# Reading an antibody interface on a Butyricicoccus sporulation protein

Target, a sporulation protein from Butyricicoccus (possibly one domain of it): MGDPTVELDGNRSVVITGRCAITLYSETEMRVRCGGLTVRVSGDGLELRTLDEAELSIVGLIAEVGFLTGEG

Starting binder, an antibody Fv with heavy and light variable domains: VH: EVQLQESGPSLVKPSQTLSLTCSVTGDSSDDTFDNWIRKFPGNKLEYMGYINNGIIPIYNPSLKSRISITRDTSKNQYYLQLNSVTTEDTATYYCARYDVDSGKDYWGQGTTLTVSS VL: DVLMTQTPLSLPVSLGDQASISCRSSQSLLSERGNNKLEWYLQKPGQSPKLLIYKASNRASGVPDRFSGSGSGTDFTLKISRVEAEDLGVYYCFQKGYPSRTFGAGTKLELK

Modelled complex:
């Protein structure tokens, strides 16, 4: 199992690979835990596209993609 | 051998809440997708939703105002609650687990639930 | 909503025939990473559905090689090269490329 990856297509989609779980879900913010990595995606009109055991993708108008550290 | 078994009432009155339990026995990892599916009279299948290791379950949008899926890992069980049922919710309900580590898919036998008018 | 259209709805066969079932989705099931999020299930009488094919063309563990899946994007096909009695039942395609995961209406494979 490789490390999670985060792949952007401009500001309109992001694909996160790995064993992902959604921890926050709305049209303006999503948080995704993949292995030891937590990814925060903020924007407008955010929707999940693909969600399965290998990957998760988010589409919409993306404003920020960040990594949350020190959660706890 | 991993086995799944649905349990709950076979008859519920309209406007009540349907509650079902999926009990999992045998060896299974904690890295799973835990699903509910139902089959209507006439063989139409409907995917209802799932819960995985995350806190937030994912629901079929047509059900999301009425459905709740929860999980108790200490009992190796997960649950379906469907509020405000009507006769259109009469179906055979299946629980199914996808085990990410083994790549195997496990289904219960299904339980038939009737909503009487 | 992603509409899944299966054809035919009923497929009468003789044992040993080749069978072919079509599934069309209203939206592309090809993920950003090039995987088709399309599965095929078989439900035999009195049993639960069983996964046959994942990612459009990969056979699940224990599935005989007479089953093959093909297609991409919106058009998918399941083929059985030589139908055996144990293959009878209802076949469903299933999309998981969108959170609203949906089944096709099913194709009943039955003896003539």
């Amino acid at each position: 199992m490789g490390d999670p990856t985060v792949e952007l297509d401009g500001n309109r989609s992001v694909v996160i690979t790995g064993r992902c779980a959604i921890t926050l879900y709305s049209e303006t913010e999503m948080r995704v835990r993949c292995g030891g990595l937590t990814v925060r995606v903020s924007g407008d009109g955010l929707e999940l596209r693909t969600l399965d055991e290998a990957e998760l993708s988010i589409v919409g108008l993306i404003a920020e993609v960040g990594f949350l550290t020190g959660e706890g | 051998e991993v086995q799944l078994q649905e349990s709950g009432p076979s008859l519920v009155k309209p406007s009540q809440t349907l509650s079902l339990t999926c009990s999992v026995t045998g060896d299974s990892s904690d890295d799973t997708f835990d699903n509910w599916i139902r089959k209507f009279p006439g063989n139409k299948l409907e995917y209802m939703g799932y819960i995985n290791n995350g806190i937030i379950p994912i629901y079929n949008p047509s059900l999301k105002s009425r459905i709740s899926i929860t999980r108790d890992t200490s009992k190796n069980q997960y649950y379906l609650q469907l509020n405000s049922v009507t006769t259109e919710d009469t179906a055979t309900y299946y629980c199914a687990r996808y085990d990410v580590d083994s790549g195997k898919d496990y289904w219960g036998q299904g339980t038939t639930l009737t909503v009487s008018s | 909503d992603v509409l899944m259209t299966q054809t035919p709805l009923s497929l009468p066969v003789s044992l040993g025939d080749q069978a072919s079932i079509s599934c069309r989705s209203s939206q592309s099931l090809l993920s950003e990473r090039g995987n088709n999020k399309l599965e095929w299930y078989l439900q035999k009488p009195g049993q639960s559905p069983k996964l046959l094919i994942y990612k459009a063309s990969n056979r699940a563990s224990g599935v005989p090689d007479r089953f093959s899946g093909s297609g991409s994007g919106t058009d998918f096909t399941l083929k059985i090269s030589r139908v055996e009695a144990e293959d009878l039942g209802v076949y469903y395609c299933f999309q998981k490329g969108y959170p609203s995961r949906t089944f096709g209406a099913g194709t009943k494979l039955e003896l003539k």

## The site on the target

Nobody has measured binding here: the structures and the effects of every edit are computed, all of them output from a structure prediction model. Residues are numbered sequentially along each chain, not by an antibody scheme.

The site is mostly strand surface, with the loop residues R19, C20, E53 and A54 at its edges. Greasy side chains (I22, L24, L48, L51) sit among charged ones: R19, R33 and R49 are basic, while E7, D52, E53 and E55 are acidic. In the starting model, heavy I56 and I58 cover I22, T23, L24 and L51, and heavy D31 and D101 pair with R19. Light R33, K37 and K96 answer the acidic residues, and light Y98 and P99 lie over R49. Each variant below is compared with the reference, meaning the best design so far.

## Heavy H3 and light L1

The binder is changed by heavy K104M, in H3. What follows for binding is no net effect, according to the prediction, and the reference stays as it was. Neither the lysine nor the methionine makes a lasting contact with the target. Swapping a charge for a greasy side chain probably matters little here because the position faces no target residue.

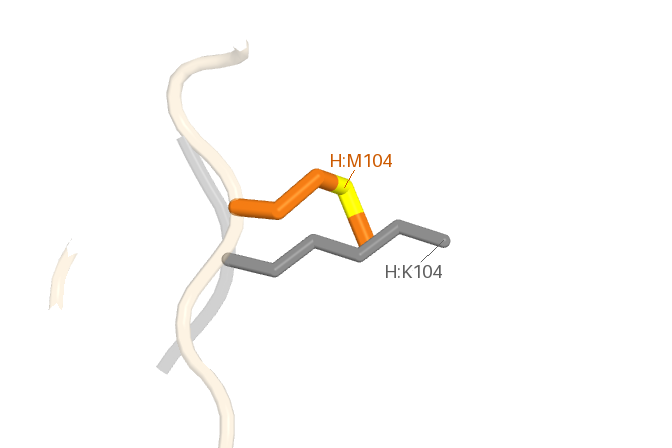
Heavy K104M in close-up, with the old side chain gray and the new one orange; target residues would be blue, but none is close enough to be drawn. Throughout, dashed lines are the polar contacts of just the one model drawn; a bond that most other predictions lack is treated as absent in the text.

Light S31F, in L1, is likely, relative to the reference, to be beneficial for binding the target, so this variant becomes the new reference. S31 hydrogen-bonds to E55. F31 gives that up and lies against R49 and T50 instead. Some neighboring contacts go too: heavy I58 leaves L51, and light Y98 leaves R49. The likely gain is the larger surface that an aromatic ring can cover.

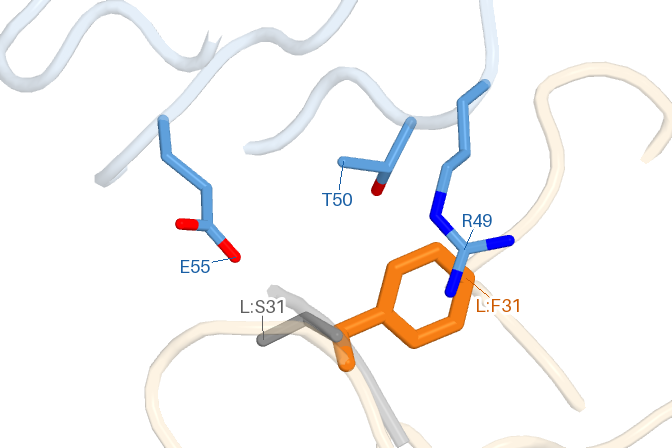
Close-up of light S31F with target residues R49, T50 and E55.

## Light L3 near T50 and E53

For light G97H, in L3, the predicted binding outlook is positive, and the edit is carried forward. The contacts do not readily say why. G97 has a backbone hydrogen bond to T50, which is lost, and H97 itself finds no lasting partner. The whole pose shifts, however. Heavy D31 trades its salt bridge with R19 for one with R33 and now touches A21, while heavy F33 reaches L51. Any benefit may therefore be indirect.

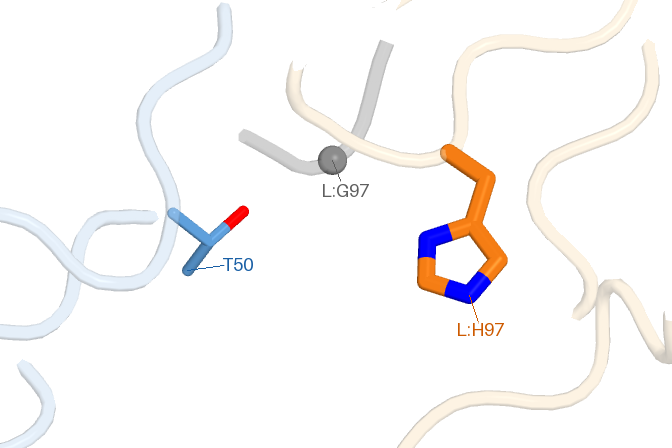
Close-up of light G97H with target residue T50.

Next to this new reference, the light K96R variant is predicted to bind the target worse, so it is set aside. K96 forms a salt bridge with E53, and R96 forms it too. What disappears is the contact of light F31 with T50 and E55. Since the charge is unchanged, charge alone cannot be what the position needs; the bulkier arginine may fit less well.

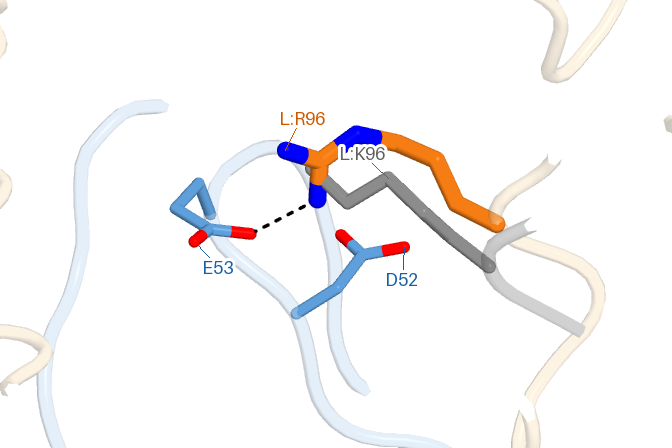
Close-up of light K96R with target residues D52 and E53.

## Heavy H1 and its partners across the interface

For the heavy D31G variant, the predicted strength of binding persists, and the reference is kept. D31 touches A21 and pairs with R33, whereas G31 has only marginal contact with either. The neighboring heavy D30 picks up the salt bridge with R33, and heavy N53 and V100 move against A21. The nearby acid probably compensates for the missing one.

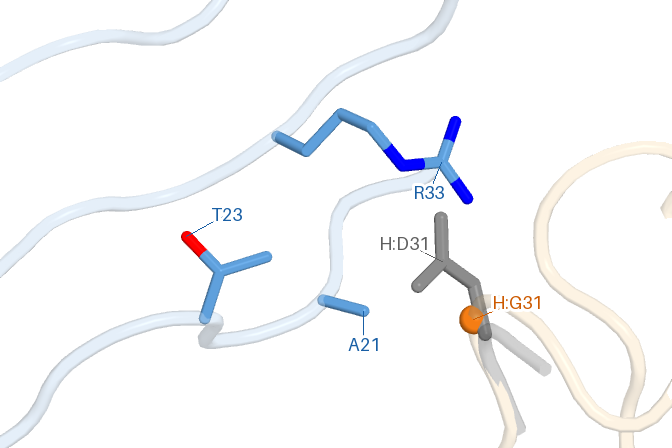
Close-up of heavy D31G with target residues A21, T23 and R33.

The next variant joins heavy Y98F, in H3, to light F31D, in L1. According to the prediction, the pair makes the binder worse at holding the target, and the reference does not change. Heavy F98 still rests against E53, as Y98 does. Light F31 covers T50 and E55, but D31 brings a negative charge close to E55, which probably repels it. Heavy V100 also loses R19. The two edits are not separated here, so neither can be blamed alone.

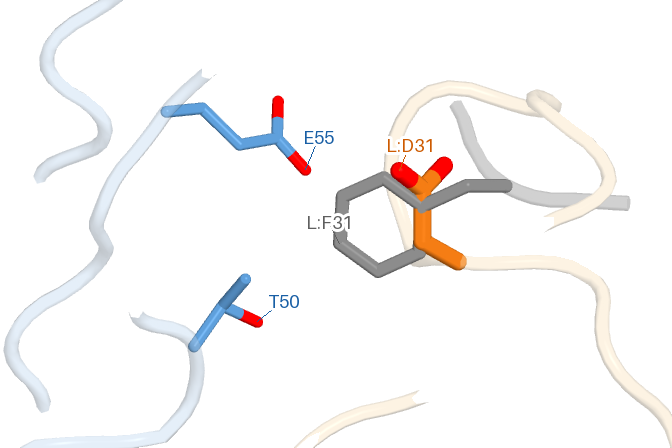
Close-up of light F31D with target residues T50 and E55.

## Light Y98 and the heavy H1 and H2 loops

The binder is changed by light Y98L. What follows for binding is a large predicted impairment, and the edit is dropped. In the reference, Y98 spreads over R49, T50 and L51; L98 keeps only T50. Light R33 and K37 gain contacts with T17 and E55, apparently without making up the loss. Leucine is smaller and has no aromatic ring, so it probably covers too little of this patch.

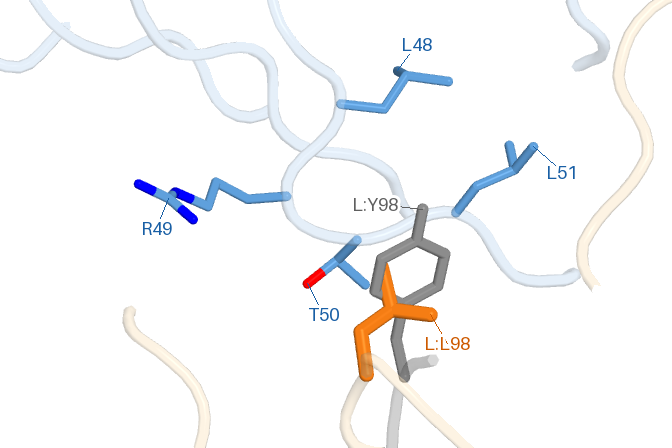
Close-up of light Y98L with target residues L48, R49, T50 and L51.

Heavy N52D and light Y98F together are likely, relative to the reference, to be detrimental to binding the target, and the reference stands. The side chain of N52 hydrogen-bonds to the backbone of I22 and lies against L51; D52 forms a salt bridge with R19 instead. Light F98 has only marginal contact with R49. The pose shifts, and heavy F33 leaves L51 for R19. One new salt bridge seems not to pay for the contacts lost, though the prediction does not say which edit costs more.

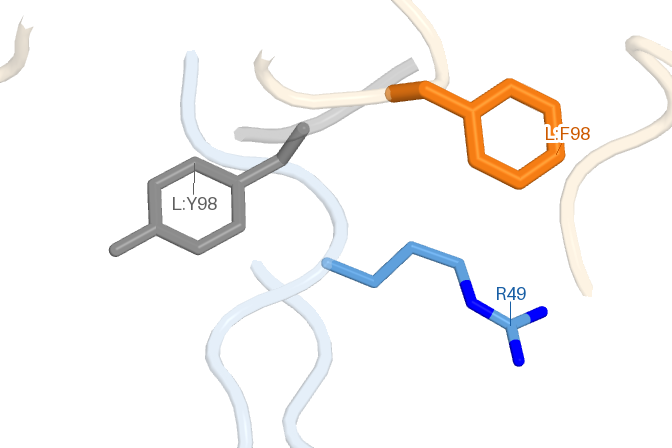
Close-up of light Y98F with target residue R49, the old binder laid onto the new pose.

For heavy F33R with heavy N52W, in H1 and H2, the predicted binding outlook is strongly negative, and neither edit is kept. F33 rests on L51, D52 and E53, next to N52 with its contacts to I22 and L51. For the double variant the model does not settle on a trustworthy pose, so the new side chains cannot be assigned contacts. Putting a charge and a large ring into this packed area probably disrupts it, but the two effects cannot be told apart.

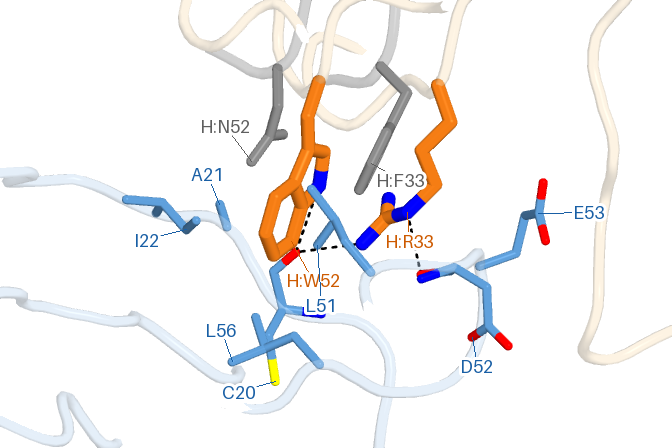
Close-up of heavy N52W and heavy F33R with target residues C20, A21, I22, L51, D52, E53 and L56.

Next to the reference, the light Y98R variant is predicted to bind the target far worse, and it goes no further. R98 holds none of the contacts that Y98 makes with R49, T50 and L51. Light K37 gains E55, while light E32 comes close to E7, another acid. A positive charge is probably unwelcome beside R49.

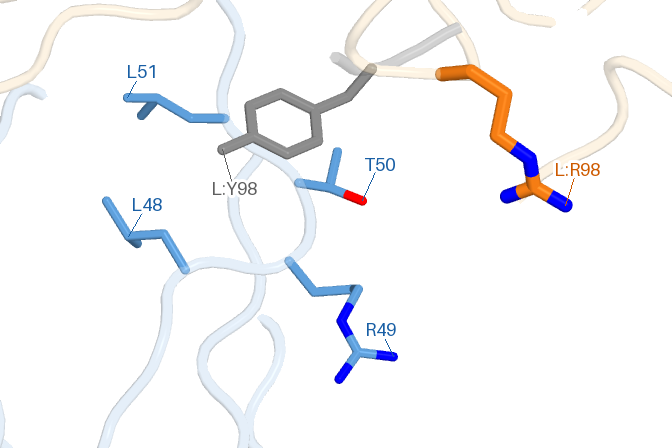
Close-up of light Y98R with target residues L48, R49, T50 and L51.

For the variant with heavy D31S and heavy F33I, the predicted strength of binding shrinks greatly, and the reference remains. S31 keeps a hydrogen bond to R33, and heavy D101 adds a salt bridge to the same arginine. I33 touches only E53, where F33 also covers L51 and D52. As D31G alone is predicted to be neutral, the smaller, non-aromatic I33 is the likelier cause, but serine is not glycine and the pair was not split.

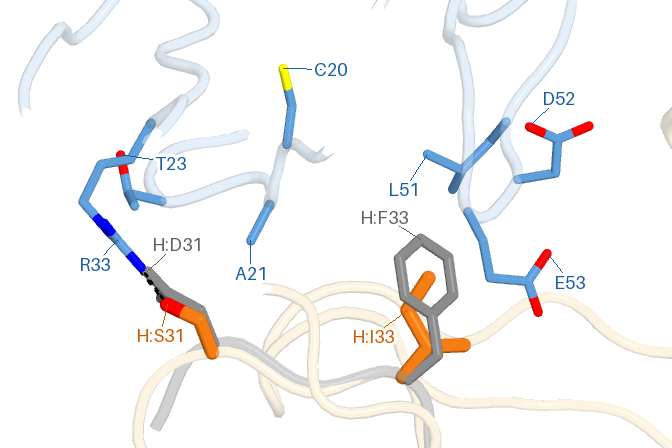
Close-up of heavy F33I and heavy D31S with target residues C20, A21, T23, R33, L51, D52 and E53.

Heavy Y98F is now combined with light Y98L. According to the prediction, this makes the binder worse at holding the target, and the reference is retained. Heavy F98 has only slight contact with R19 and E53, and light L98 keeps R49 but not T50 or L51. The pose shifts, with heavy D99 now pairing with R19. The loss is smaller than for light Y98L alone, and the contacts do not clearly explain the difference.

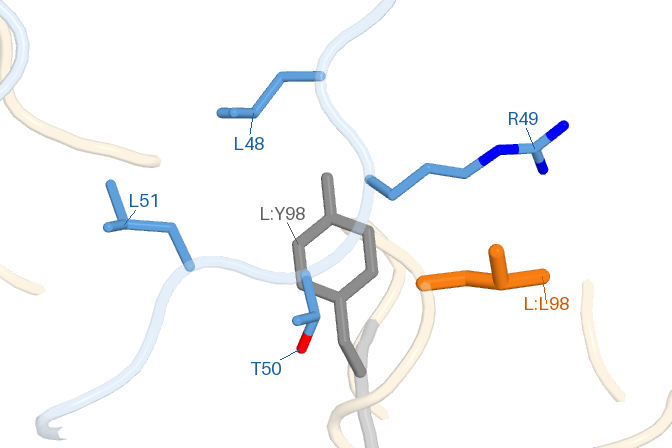
Close-up of light Y98L with target residues L48, R49, T50 and L51.

## Heavy H2 and light L3 around L51

The binder is changed by heavy Y50M and light P99L. What follows for binding is a predicted enhancement, and this variant becomes the reference. Heavy Y50 touches L51 and hydrogen-bonds to its backbone; M50 keeps the touch and drops the hydrogen bond. Light P99 has no lasting contact in the old reference, whereas L99 lies against R49, T50 and L51. The added greasy contact from L99 is a plausible source of the gain, but the edits came together and the credit cannot be divided.

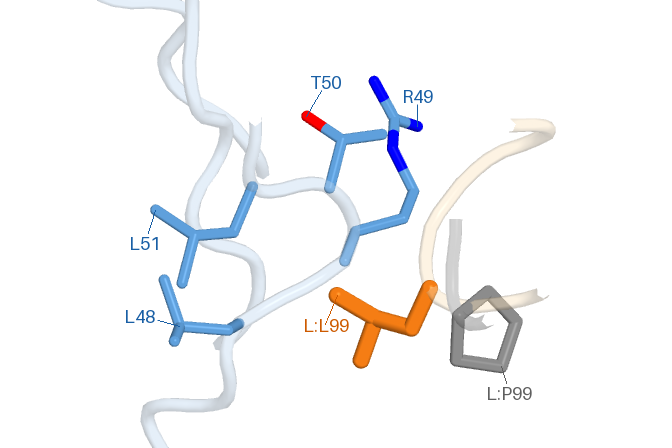
Close-up of light P99L with target residues L48, R49, T50 and L51.

Light K96R returns on this new background. It is likely, relative to the reference, to be detrimental to binding the target, and is not adopted. R96 pairs with both D52 and E53, where K96 pairs with E53 alone, yet heavy N52 loses L51. An extra salt bridge evidently does not guarantee a better prediction; as before, the slimmer lysine may simply fit better.

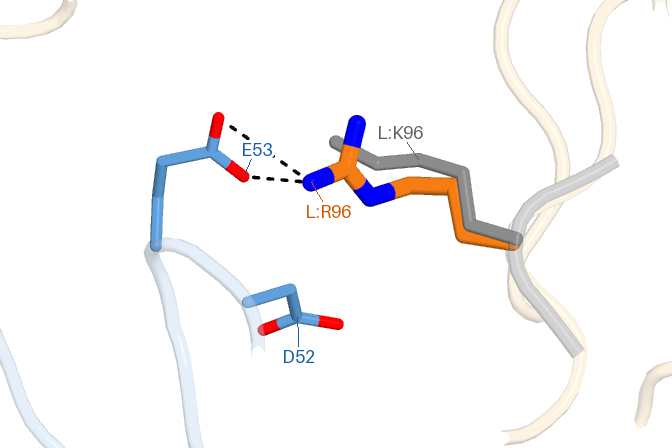
Close-up of light K96R with target residues D52 and E53.

For heavy I55G, in H2, the predicted binding outlook is strongly negative, and I55 stays. I55 rests against T23, while G55 has no side chain to do so. Light L99 also loses L51. The missing greasy bulk is the probable reason.

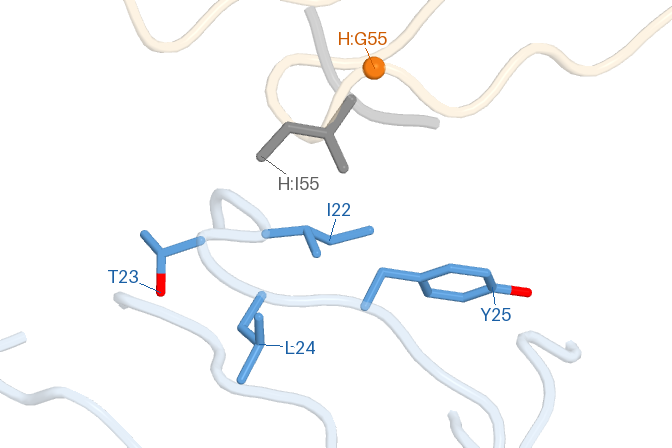
Close-up of heavy I55G with target residues I22, T23, L24 and Y25.

## The light-chain arginines

Next to the reference, the light R33E variant, in L1, is predicted to bind the target equally well, and the reference is unchanged. R33 hydrogen-bonds to T5 and pairs with E7; E33 does neither. Light F31 gains V15, and light N35 gains a hydrogen bond to E55. These new contacts may offset the lost salt bridge.

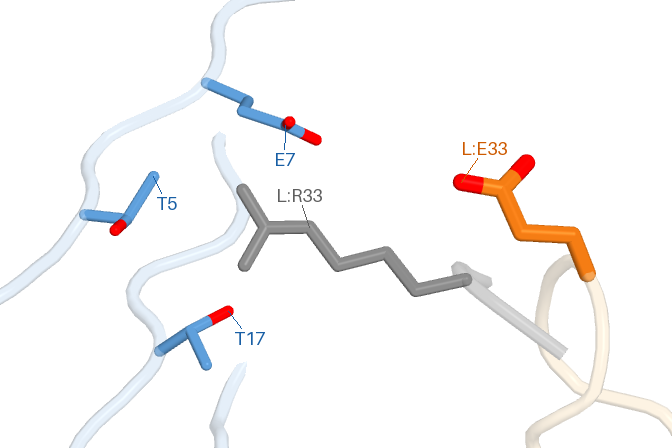
Close-up of light R33E with target residues T5, E7 and T17.

For the light R101K variant, in L3, the predicted strength of binding shrinks, and R101 is kept. Both side chains hydrogen-bond to the backbone of L51, and the variant even gains contacts from heavy F33 to E53 and from light K96 to D52. The contacts do not explain the loss; they show only that keeping the positive charge is not enough.

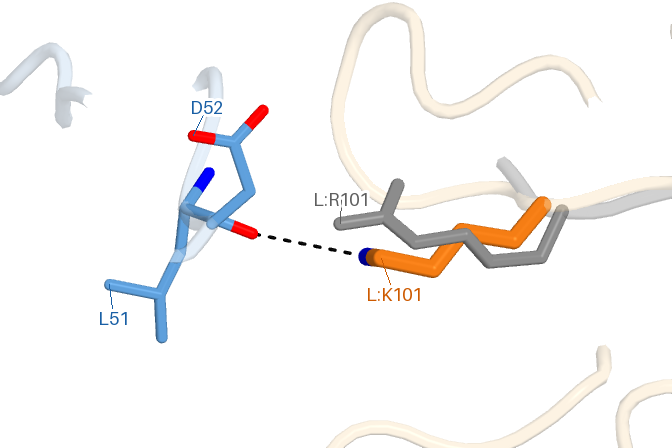
Close-up of light R101K with target residues L51 and D52.

## The complete interface

The best design overall is the one carrying heavy Y50M and light S31F/G97H/P99L. It is predicted to bind far better than the starting binder, and its modelled interface is confident.

Final binder, heavy and light variable domains: VH: EVQLQESGPSLVKPSQTLSLTCSVTGDSSDDTFDNWIRKFPGNKLEYMGMINNGIIPIYNPSLKSRISITRDTSKNQYYLQLNSVTTEDTATYYCARYDVDSGKDYWGQGTTLTVSS VL: DVLMTQTPLSLPVSLGDQASISCRSSQSLLFERGNNKLEWYLQKPGQSPKLLIYKASNRASGVPDRFSGSGSGTDFTLKISRVEAEDLGVYYCFQKHYLSRTFGAGTKLELK

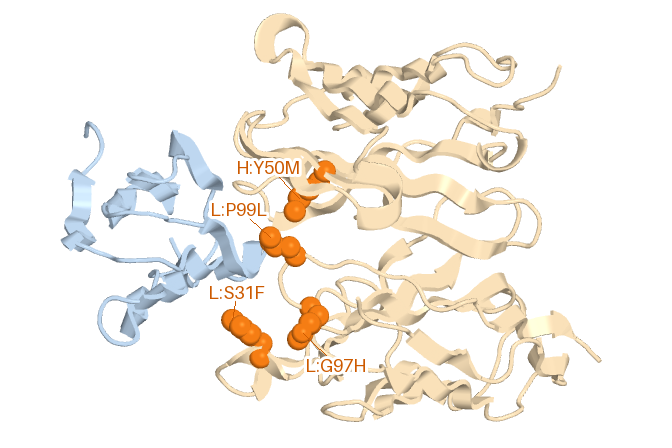
The whole final complex, with the target pale blue, the binder pale orange and the side chains that differ from the start shown as orange spheres.

## What this target wants from a binder

The predictions favor a greasy and aromatic center over L51, T50 and R49. Light Y98 is its clearest anchor: leucine or arginine alone costs a great deal, and phenylalanine also does worse, though only alongside heavy N52D. Light position 31 favors phenylalanine over serine, and aspartate looks unwise near E55, although it was tried only with a second edit. Leucine at light 99 and methionine at heavy 50 are favored as a pair.

From the heavy chain, I55 should keep its bulk against T23. F33 and N52 are best left alone: every variant that changes them is predicted to be worse, but always with another edit present. I56 and I58 cover the neighboring greasy surface and remain untested.

At the charged rim, the kind of side chain matters as well as its sign. Lysine at light 96 is favored over arginine on both backgrounds, and arginine at light 101 over lysine. Other charges look replaceable: heavy D31 tolerates glycine, with D30 nearby to meet R33, and light R33 tolerates even glutamate. Heavy K104 touches nothing, so it is a place to adjust other properties. Histidine at light 97 is favored for reasons the contacts leave open.

The things to avoid, then, are shrinking the side chains that cover T23 and L51, placing a positive charge at light 98 beside R49, and counting on a new salt bridge to repay lost packing.